The target is a nucleotidyltransferase domain protein from Bacillota.

Target sequence: MKNTELDYSELIDYLQVEKIIRYGTLSTQTSDLDLVIISDDFESMFVHKRLSVTKKYLKGNRKLDLICLTNDEYRKLKRNPNSFSVNILIKGELLYERRI

Starting nanobody, numbered sequentially along the chain: EVQLVESGGGLVQPGGSLRLSCAASGRIDSINFMAWYRQAPGKGRELVAGIATGGSAAYADSVKGRFTISRDNAKNTLYLQMNSLRPEDTAVYYCAAFGEDSEFDNITGYVAPKYWGQGTLVTVSS

Predicted structure:
Amino acid sequence: MKNTELDYSELIDYLQVEKIIRYGTLSTQTSDLDLVIISDDFESMFVHKRLSVTKKYLKGNRKLDLICLTNDEYRKLKRNPNSFSVNILIKGELLYERRI
Amino acid sequence: EVQLVESGGGLVQPGGSLRLSCAASGRIDSINFMAWYRQAPGKGRELVAGIATGGSAAYADSVKGRFTISRDNAKNTLYLQMNSLRPEDTAVYYCAAFGEDSEFDNITGYVAPKYWGQGTLVTVSS
Repeated sequence: MKNTELDYSELIDYLQVEKIIRYGTLSTQTSDLDLVIISDDFESMFVHKRLSVTKKYLKGNRKLDLICLTNDEYRKLKRNPNSFSVNILIKGELLYERRI
Repeated sequence: EVQLVESGGGLVQPGGSLRLSCAASGRIDSINFMAWYRQAPGKGRELVAGIATGGSAAYADSVKGRFTISRDNAKNTLYLQMNSLRPEDTAVYYCAAFGEDSEFDNITGYVAPKYWGQGTLVTVSS
């Protein structure tokens, strides 16, 4: 997060995170913070485990609404678009992308 | 590749309506999403509305309730119905299309469309 509302430094130290994308409304300070976290480390985890691990390593003042995907799951959503992928791809803001 | 051609722009009074069209041709099977963007004088290009091939749509907050994006799959044509127009809606409107290989732009932080139209001017003035 560009203004310190979200600290993902511990998360990217713990997981191989490819991308963090913010996609929700930005108009109110009381809104949940809607995030997509993309990491192939999620491949070995069920959904509830993905969420608990990710929440443990994210710091911020707002409630988090997390969607945790592998790269393959993210690619499939791009290929078969729905309301979720429209919001991510068209309105989503990239907060972090892994560098090589 | 894909060509996008906008039409329907013009001069309209505040409170009026206008319908923009965007004809898509070429390799249209590669398109997952289409969108309307606009650029006012002296400003950057901004999203207005987007639609997935399945019909799901998203809107910028500034146009919700006034604009409706739609798509006619038989004609491969994207529409923007603009109602209750305001002077602040004055801009060049661009049709845009995204493929599954569209990527986030590291400078803007947003996904860049793969294809753009030439634009159509909408002027809202008393």

Every structure and effect described here comes from a computer prediction of the interface, and none was measured.

## Design 1: position 109

The first change was G to P at position 109, in the nanobody's CDR3 loop. G109 made a backbone-to-backbone hydrogen bond with L94, on a strand of the target.

Predicted affinity fell sharply, and the model could not place the nanobody with confidence. Proline has no amide hydrogen to donate and restricts the backbone's shape, either of which could have spoiled the pairing with that strand. The starting sequence remained the template, meaning the best design so far and the basis for the next.

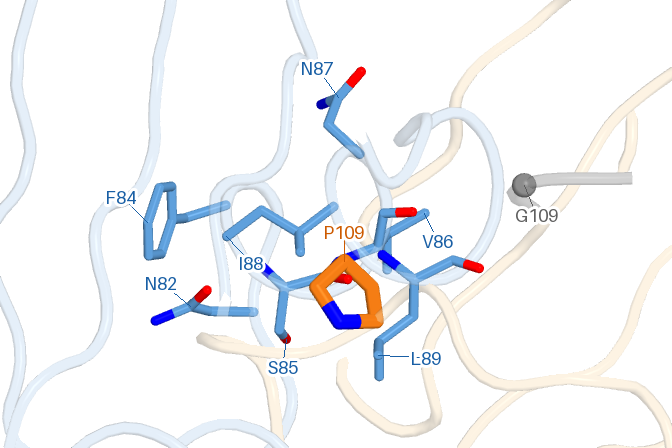
G to P at position 109, overlaid on the template's pose near target residues N82 and F84 to L89, with the old residue gray, the new one orange and the target blue. Throughout, dashed lines are the polar contacts of just the one model drawn; the text follows the consensus of the predictions, so the two can differ.

## Design 2: position 57

Next came A to W at position 57 in CDR2, where the alanine only grazed the target's V86.

The design ranked about level with the template and was not kept. Tryptophan also just grazed V86, suggesting that its extra bulk lay outside the interface. Contacts shifted elsewhere, including a new salt bridge from binder E103 to target K19, without net benefit.

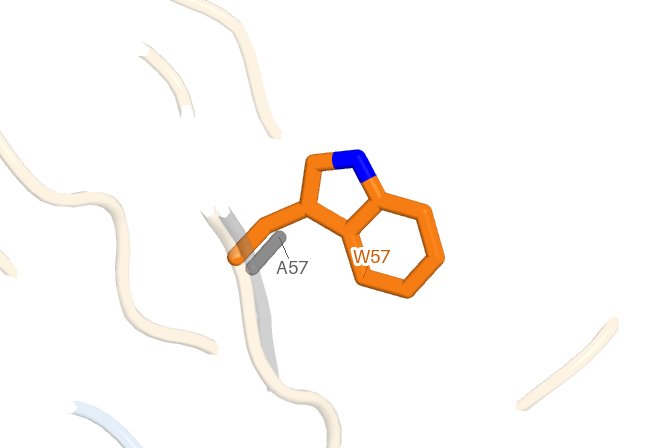
A to W at position 57, with no target residue near enough to draw.

## Design 3: position 106

This design changed N to H at position 106 in CDR3. The asparagine had only slight contact with target residues L94 and E97.

The modelled interaction got stronger, and H106 entered the template. Histidine rested against the target's E97 and hydrogen-bonded to it, probably because its ring offered more surface and reach while staying polar. That apparently outweighed the loss of a hydrogen bond from the backbone of binder S102 to target K78.

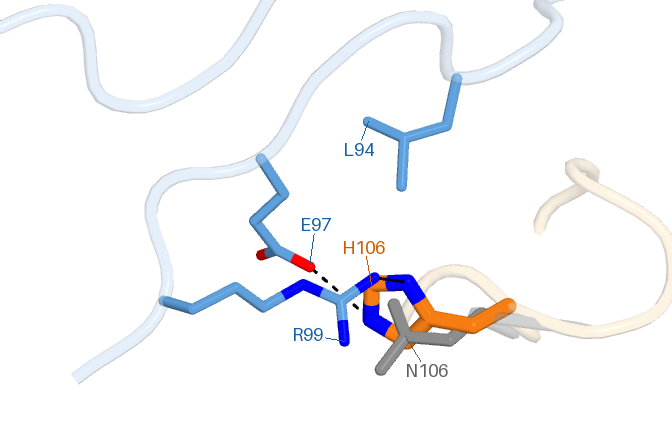
N to H at position 106, beside target residues L94, E97 and R99.

## Design 4: positions 58 and 104

Two changes came together: A to H at position 58 in CDR2, and F to D at position 104 in CDR3. A58 brushed the target's V86, N87 and K91, while F104 lay against its strand residues K19, I21 and L94.

The pair ranked far lower, gave no reliable binding arrangement and was dropped. Aspartate put a charge where a ring had covered largely nonpolar surface, and histidine may have crowded the target helix. Either could have been responsible.

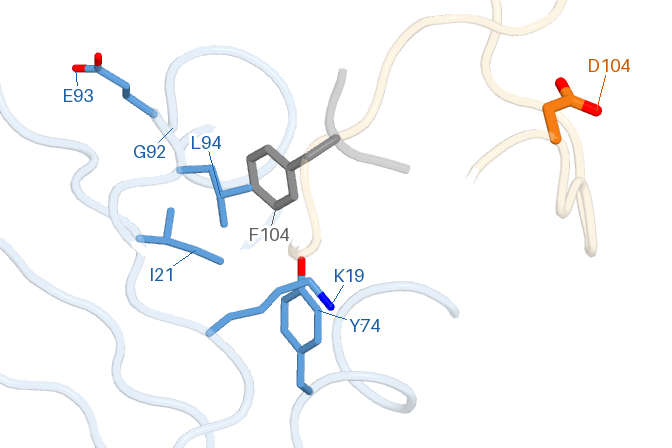
F to D at position 104, overlaid on the template's pose near target K19, I21 and L94.

## Design 5: position 33

In CDR1, F to Y at position 33 added a hydroxyl to a ring that contacted the target's P81, S85, V86 and L89.

Predicted affinity held steady, so the template kept phenylalanine. Tyrosine preserved those contacts, reached target I90, and hydrogen-bonded to target S85 and the backbone of K78. The new bonds may only have repaid the cost of taking the hydroxyl out of water.

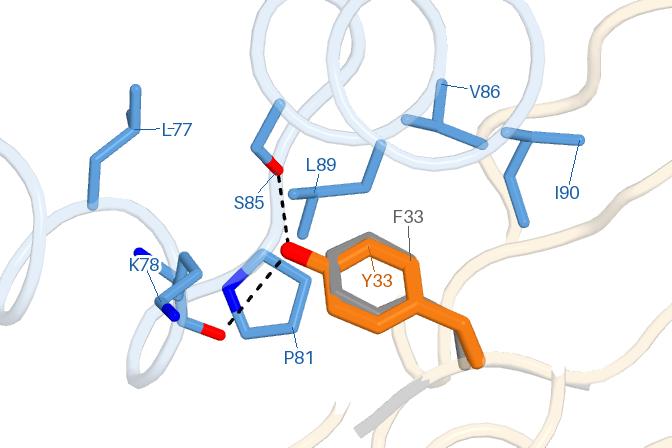
F to Y at position 33, among target residues K78, P81, S85, V86, L89 and I90.

## Design 6: positions 58 and 100

Here A to E at position 58 was paired with E to Q at position 100 in CDR3. A58 sat at the edge of target V86, N87 and K91. E100 leaned on target R79, formed a salt bridge with it, and hydrogen-bonded through its own backbone to target K78.

This design was predicted to bind much more weakly, with no dependable placement, and the template stood. Glutamate may have been too large or too charged for position 58, while glutamine gave up the charge that paired with R79. The design could not separate these effects.

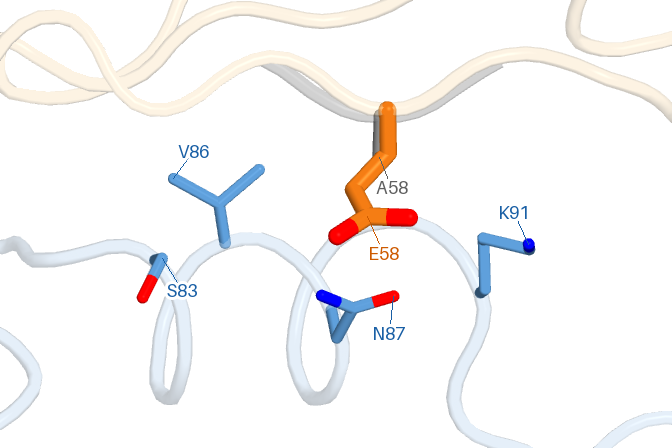
A to E at position 58, overlaid on the template's pose near target S83, V86, N87 and K91.

## Design 7: position 104

F to L at position 104 replaced the ring lying on target K19, I21 and L94 with a smaller, branched hydrophobic side chain.

The modelled interaction became far weaker, leaving the new contacts uncertain, and F104 stayed. Hydrophobicity alone seemed insufficient here: this patch probably needed the reach and flat face of the ring.

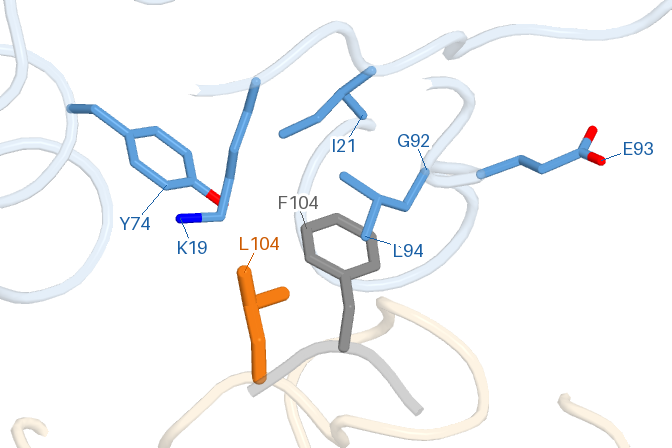
F to L at position 104, with target K19, I21, Y74 and L94.

## Design 8: positions 106 and 110

CDR3 received H to V at position 106 and Y to S at position 110. H106 hydrogen-bonded to the target's E97, and Y110 stretched across its K91, G92 and E93.

Predicted affinity dropped steeply, no convincing complex emerged, and neither change was kept. Valine cannot make histidine's side-chain hydrogen bond, and serine covers much less surface than tyrosine, so both losses may have contributed.

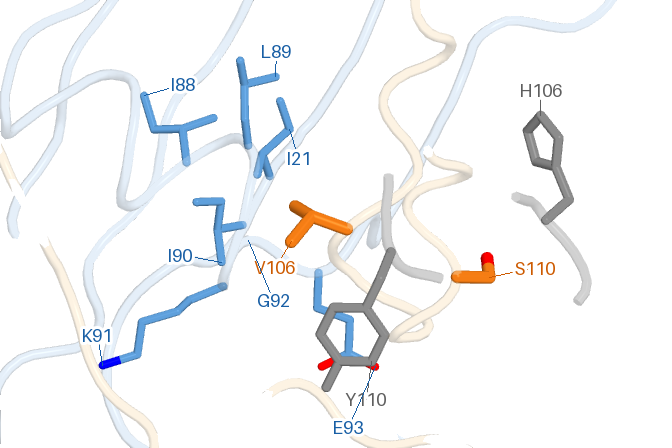
Y to S at position 110 and H to V at position 106, overlaid on the template's pose near target K91, G92 and E93.

## Design 9: position 33

F to G at position 33 removed the side chain that met target P81, S85, V86 and L89.

The design ranked far below the template and was set aside, its position on the target unresolved. Glycine probably left a mostly hydrophobic patch uncovered, and it may also have loosened CDR1.

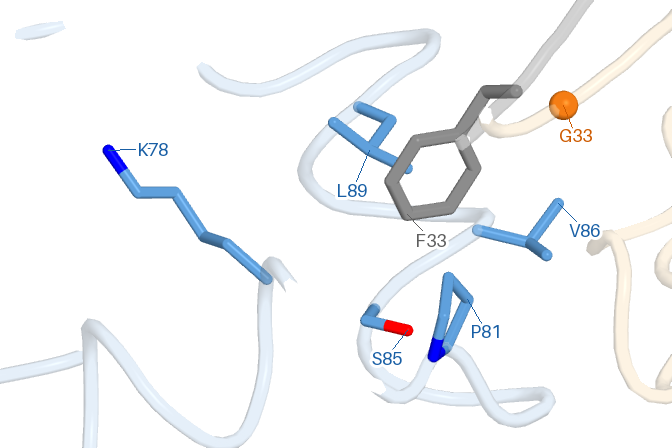
F to G at position 33, facing target P81, S85, V86 and L89.

## Design 10: positions 100 and 102

E to Q at position 100 appeared again, now with S to R at position 102 in CDR3. E100 engaged the target's K78 and R79, while S102 only skimmed K78.

Together they were predicted to diminish binding greatly, and both were discarded. There was no trustworthy structure to inspect, but removing a negative charge and adding a bulky positive one beside the target's lysine and arginine could have caused repulsion or crowding.

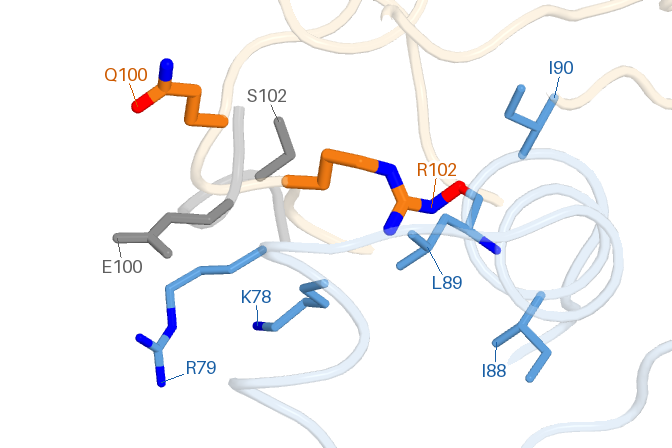
S to R at position 102 and E to Q at position 100, with target residues including K78 and R79.

## Design 11: positions 56 and 104

This design combined S to T at position 56 in CDR2 with F to V at position 104. S56 touched the target's S83 and hydrogen-bonded to its backbone, and F104 covered target K19, I21 and L94.

It ranked much lower and could not be placed reliably, leaving the template unchanged. Given the result with leucine at position 104, losing the ring was a plausible cause, although threonine's share remained unknown.

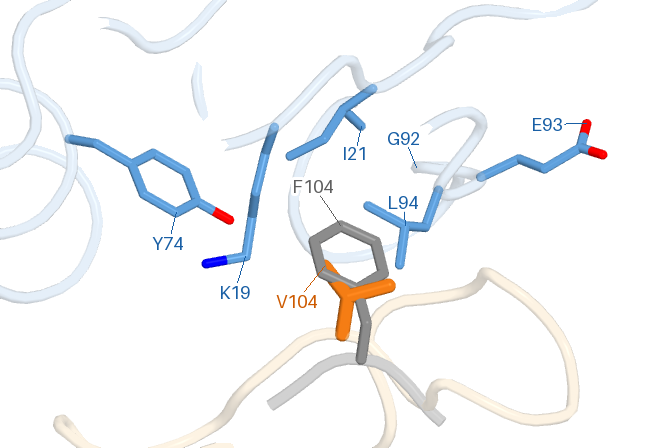
F to V at position 104, near target K19, I21, Y74 and L94.

## Design 12: position 100

E to W at position 100 put a large aromatic in place of the glutamate that bonded to target K78 and R79.

The ranking hardly moved, and E100 was retained. Tryptophan lost the salt bridge and the backbone hydrogen bond but still lay against the target's R79. Either those bonds were dispensable or the ring compensated for them. This hinted that the changes at positions 58 and 102 drove the losses in designs 6 and 10, though glutamine was never tested alone.

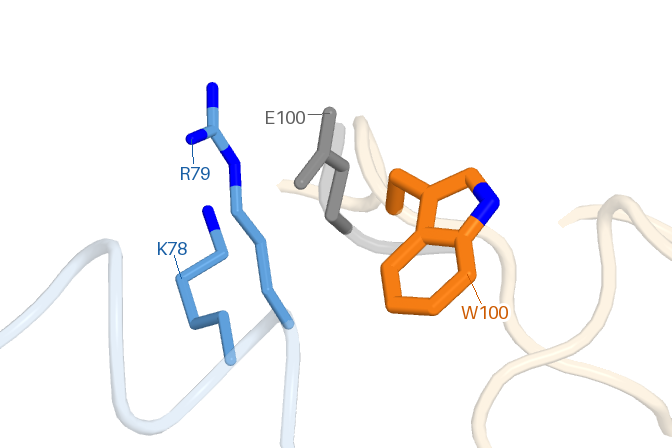
E to W at position 100, beside target K78 and R79.

## Design 13: positions 33 and 56

Two residues shrank, with F to V at position 33 and S to G at position 56. F33 contacted target P81, S85, V86 and L89, and S56 bonded to the backbone of target S83.

Predicted affinity rose, and both changes joined the template. V33 kept contact with target P81, while G56 only brushed target N82, S83 and V86. Elsewhere, binder N32 settled against P81 and binder F98 against target I90. The smaller residues may have let the loops seat differently, but the contacts did not clearly explain the gain.

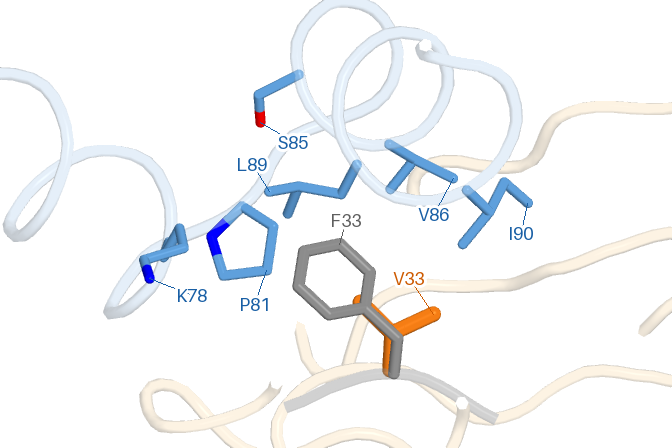
F to V at position 33, with target P81, S85, V86, L89 and I90.

## Design 14: position 50

G to N at position 50 added a side chain in CDR2, where glycine had made marginal contact with target V86 and I90.

The modelled interaction weakened drastically, with no well-defined complex, so glycine stayed. There was probably little room for a polar side chain against these hydrophobic helix residues. A position with little contact can still matter by leaving space.

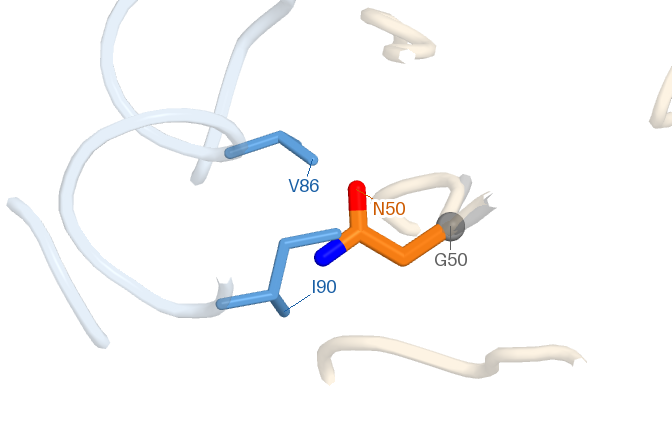
G to N at position 50, overlaid on the template's pose beside target V86 and I90.

## Design 15: position 98

In CDR3, F to Y at position 98 altered a ring resting on the target's I90.

Predicted binding was essentially unchanged, and the template kept F98. Tyrosine met I90 too, suggesting that the shared ring did the work and the hydroxyl added little.

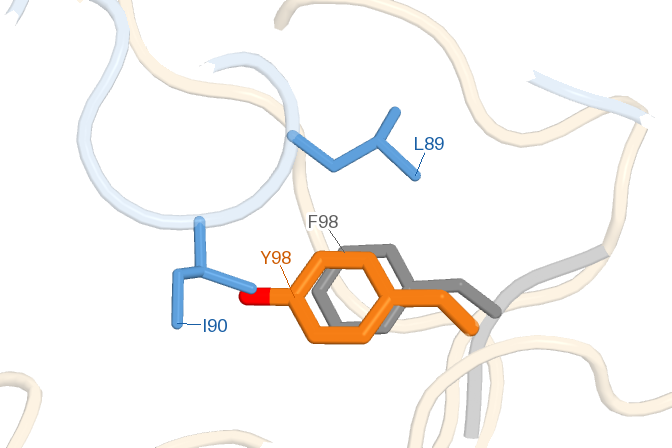
F to Y at position 98, next to target L89 and I90.

## Design 16: position 111

V to L at position 111 lengthened a CDR3 side chain that only just reached the target's L89.

This design was predicted to bind more tightly and became the template. Leucine made fuller contact with L89, likely because its extra carbon closed a hydrophobic gap. The backbone of binder S102 also regained its bond to target K78, while framework residue L47 lost contact with target K91.

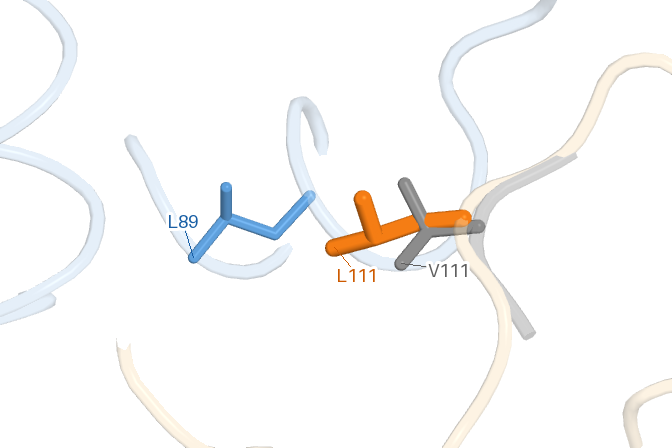
V to L at position 111, beside target L89.

## Design 17: position 33

V to F at position 33 restored the original ring where valine now touched target P81 and V86.

The design ranked alongside the template, which kept V33. Phenylalanine additionally reached target S85, L89 and I90, but other contacts shifted, and binder E103 came near the like-charged target E97. The tie suggested that G56 accounted for the gain in design 13, with the caveat that L111 had arrived since.

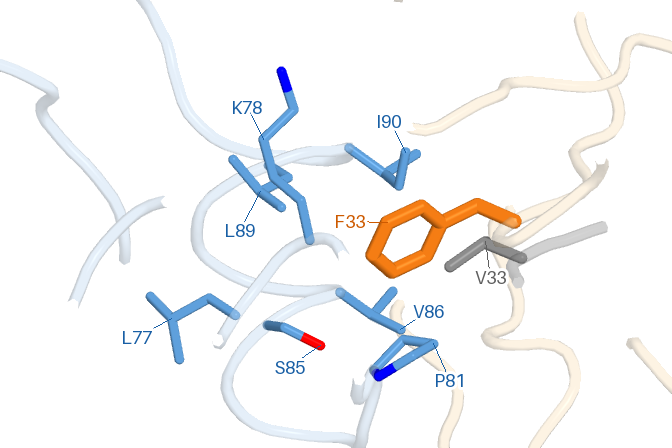
V to F at position 33, among target P81, S85, V86, L89 and I90.

## Design 18: position 29

D to S at position 29 removed a charge from a CDR1 site with no consistent target contact.

Predicted affinity stayed about the same, and the change was not adopted. Serine found no steady partner either, as expected for a position outside the interface.

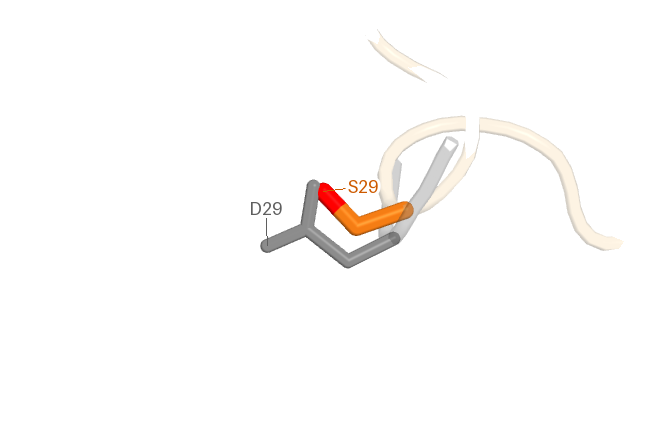
D to S at position 29, with no target residue near enough to draw.

## What the predictions favor

Design 16 was the best overall and ranked far above the start. It carried F to V at position 33, S to G at position 56, N to H at position 106 and V to L at position 111, and its interface was modelled with confidence.

Final sequence: EVQLVESGGGLVQPGGSLRLSCAASGRIDSINVMAWYRQAPGKGRELVAGIATGGGAAYADSVKGRFTISRDNAKNTLYLQMNSLRPEDTAVYYCAAFGEDSEFDHITGYLAPKYWGQGTLVTVSS

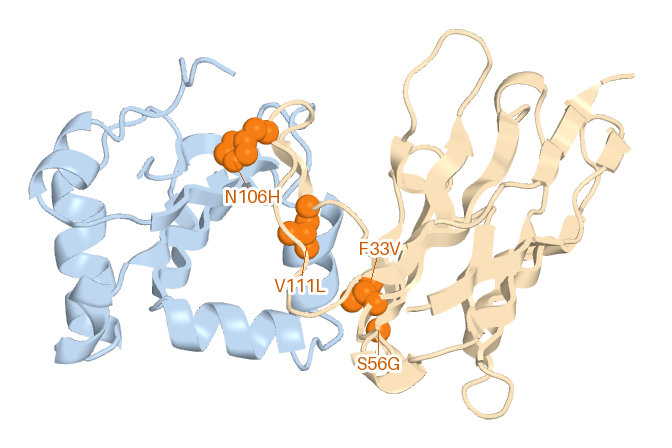
The whole final complex, with the target pale blue, the binder pale orange and side chains that differ from the start as orange spheres.

Along the target's strands, the predictions favor a CDR3 with an aromatic F104 over target K19, I21 and L94, and a hydrogen-bonding H106 at target E97. They also favor keeping G109, whose backbone pairs with target L94, and probably the broad ring of Y110.

Around the target's P81 and helix residues V86, L89 and I90, they favor hydrophobic side chains of fitting size: leucine at binder position 111, phenylalanine or tyrosine at 98, and valine or an aromatic at 33. CDR2 appears best kept small, with glycine at 50 and probably glycine at 56 and alanine at 58. Either glutamate or tryptophan at 100 can accompany target R79.

The predictions argue against proline at binder position 109, glycine at 33, asparagine at 50 and losing the ring at 104, and less certainly against added positive charge near target K78 and R79.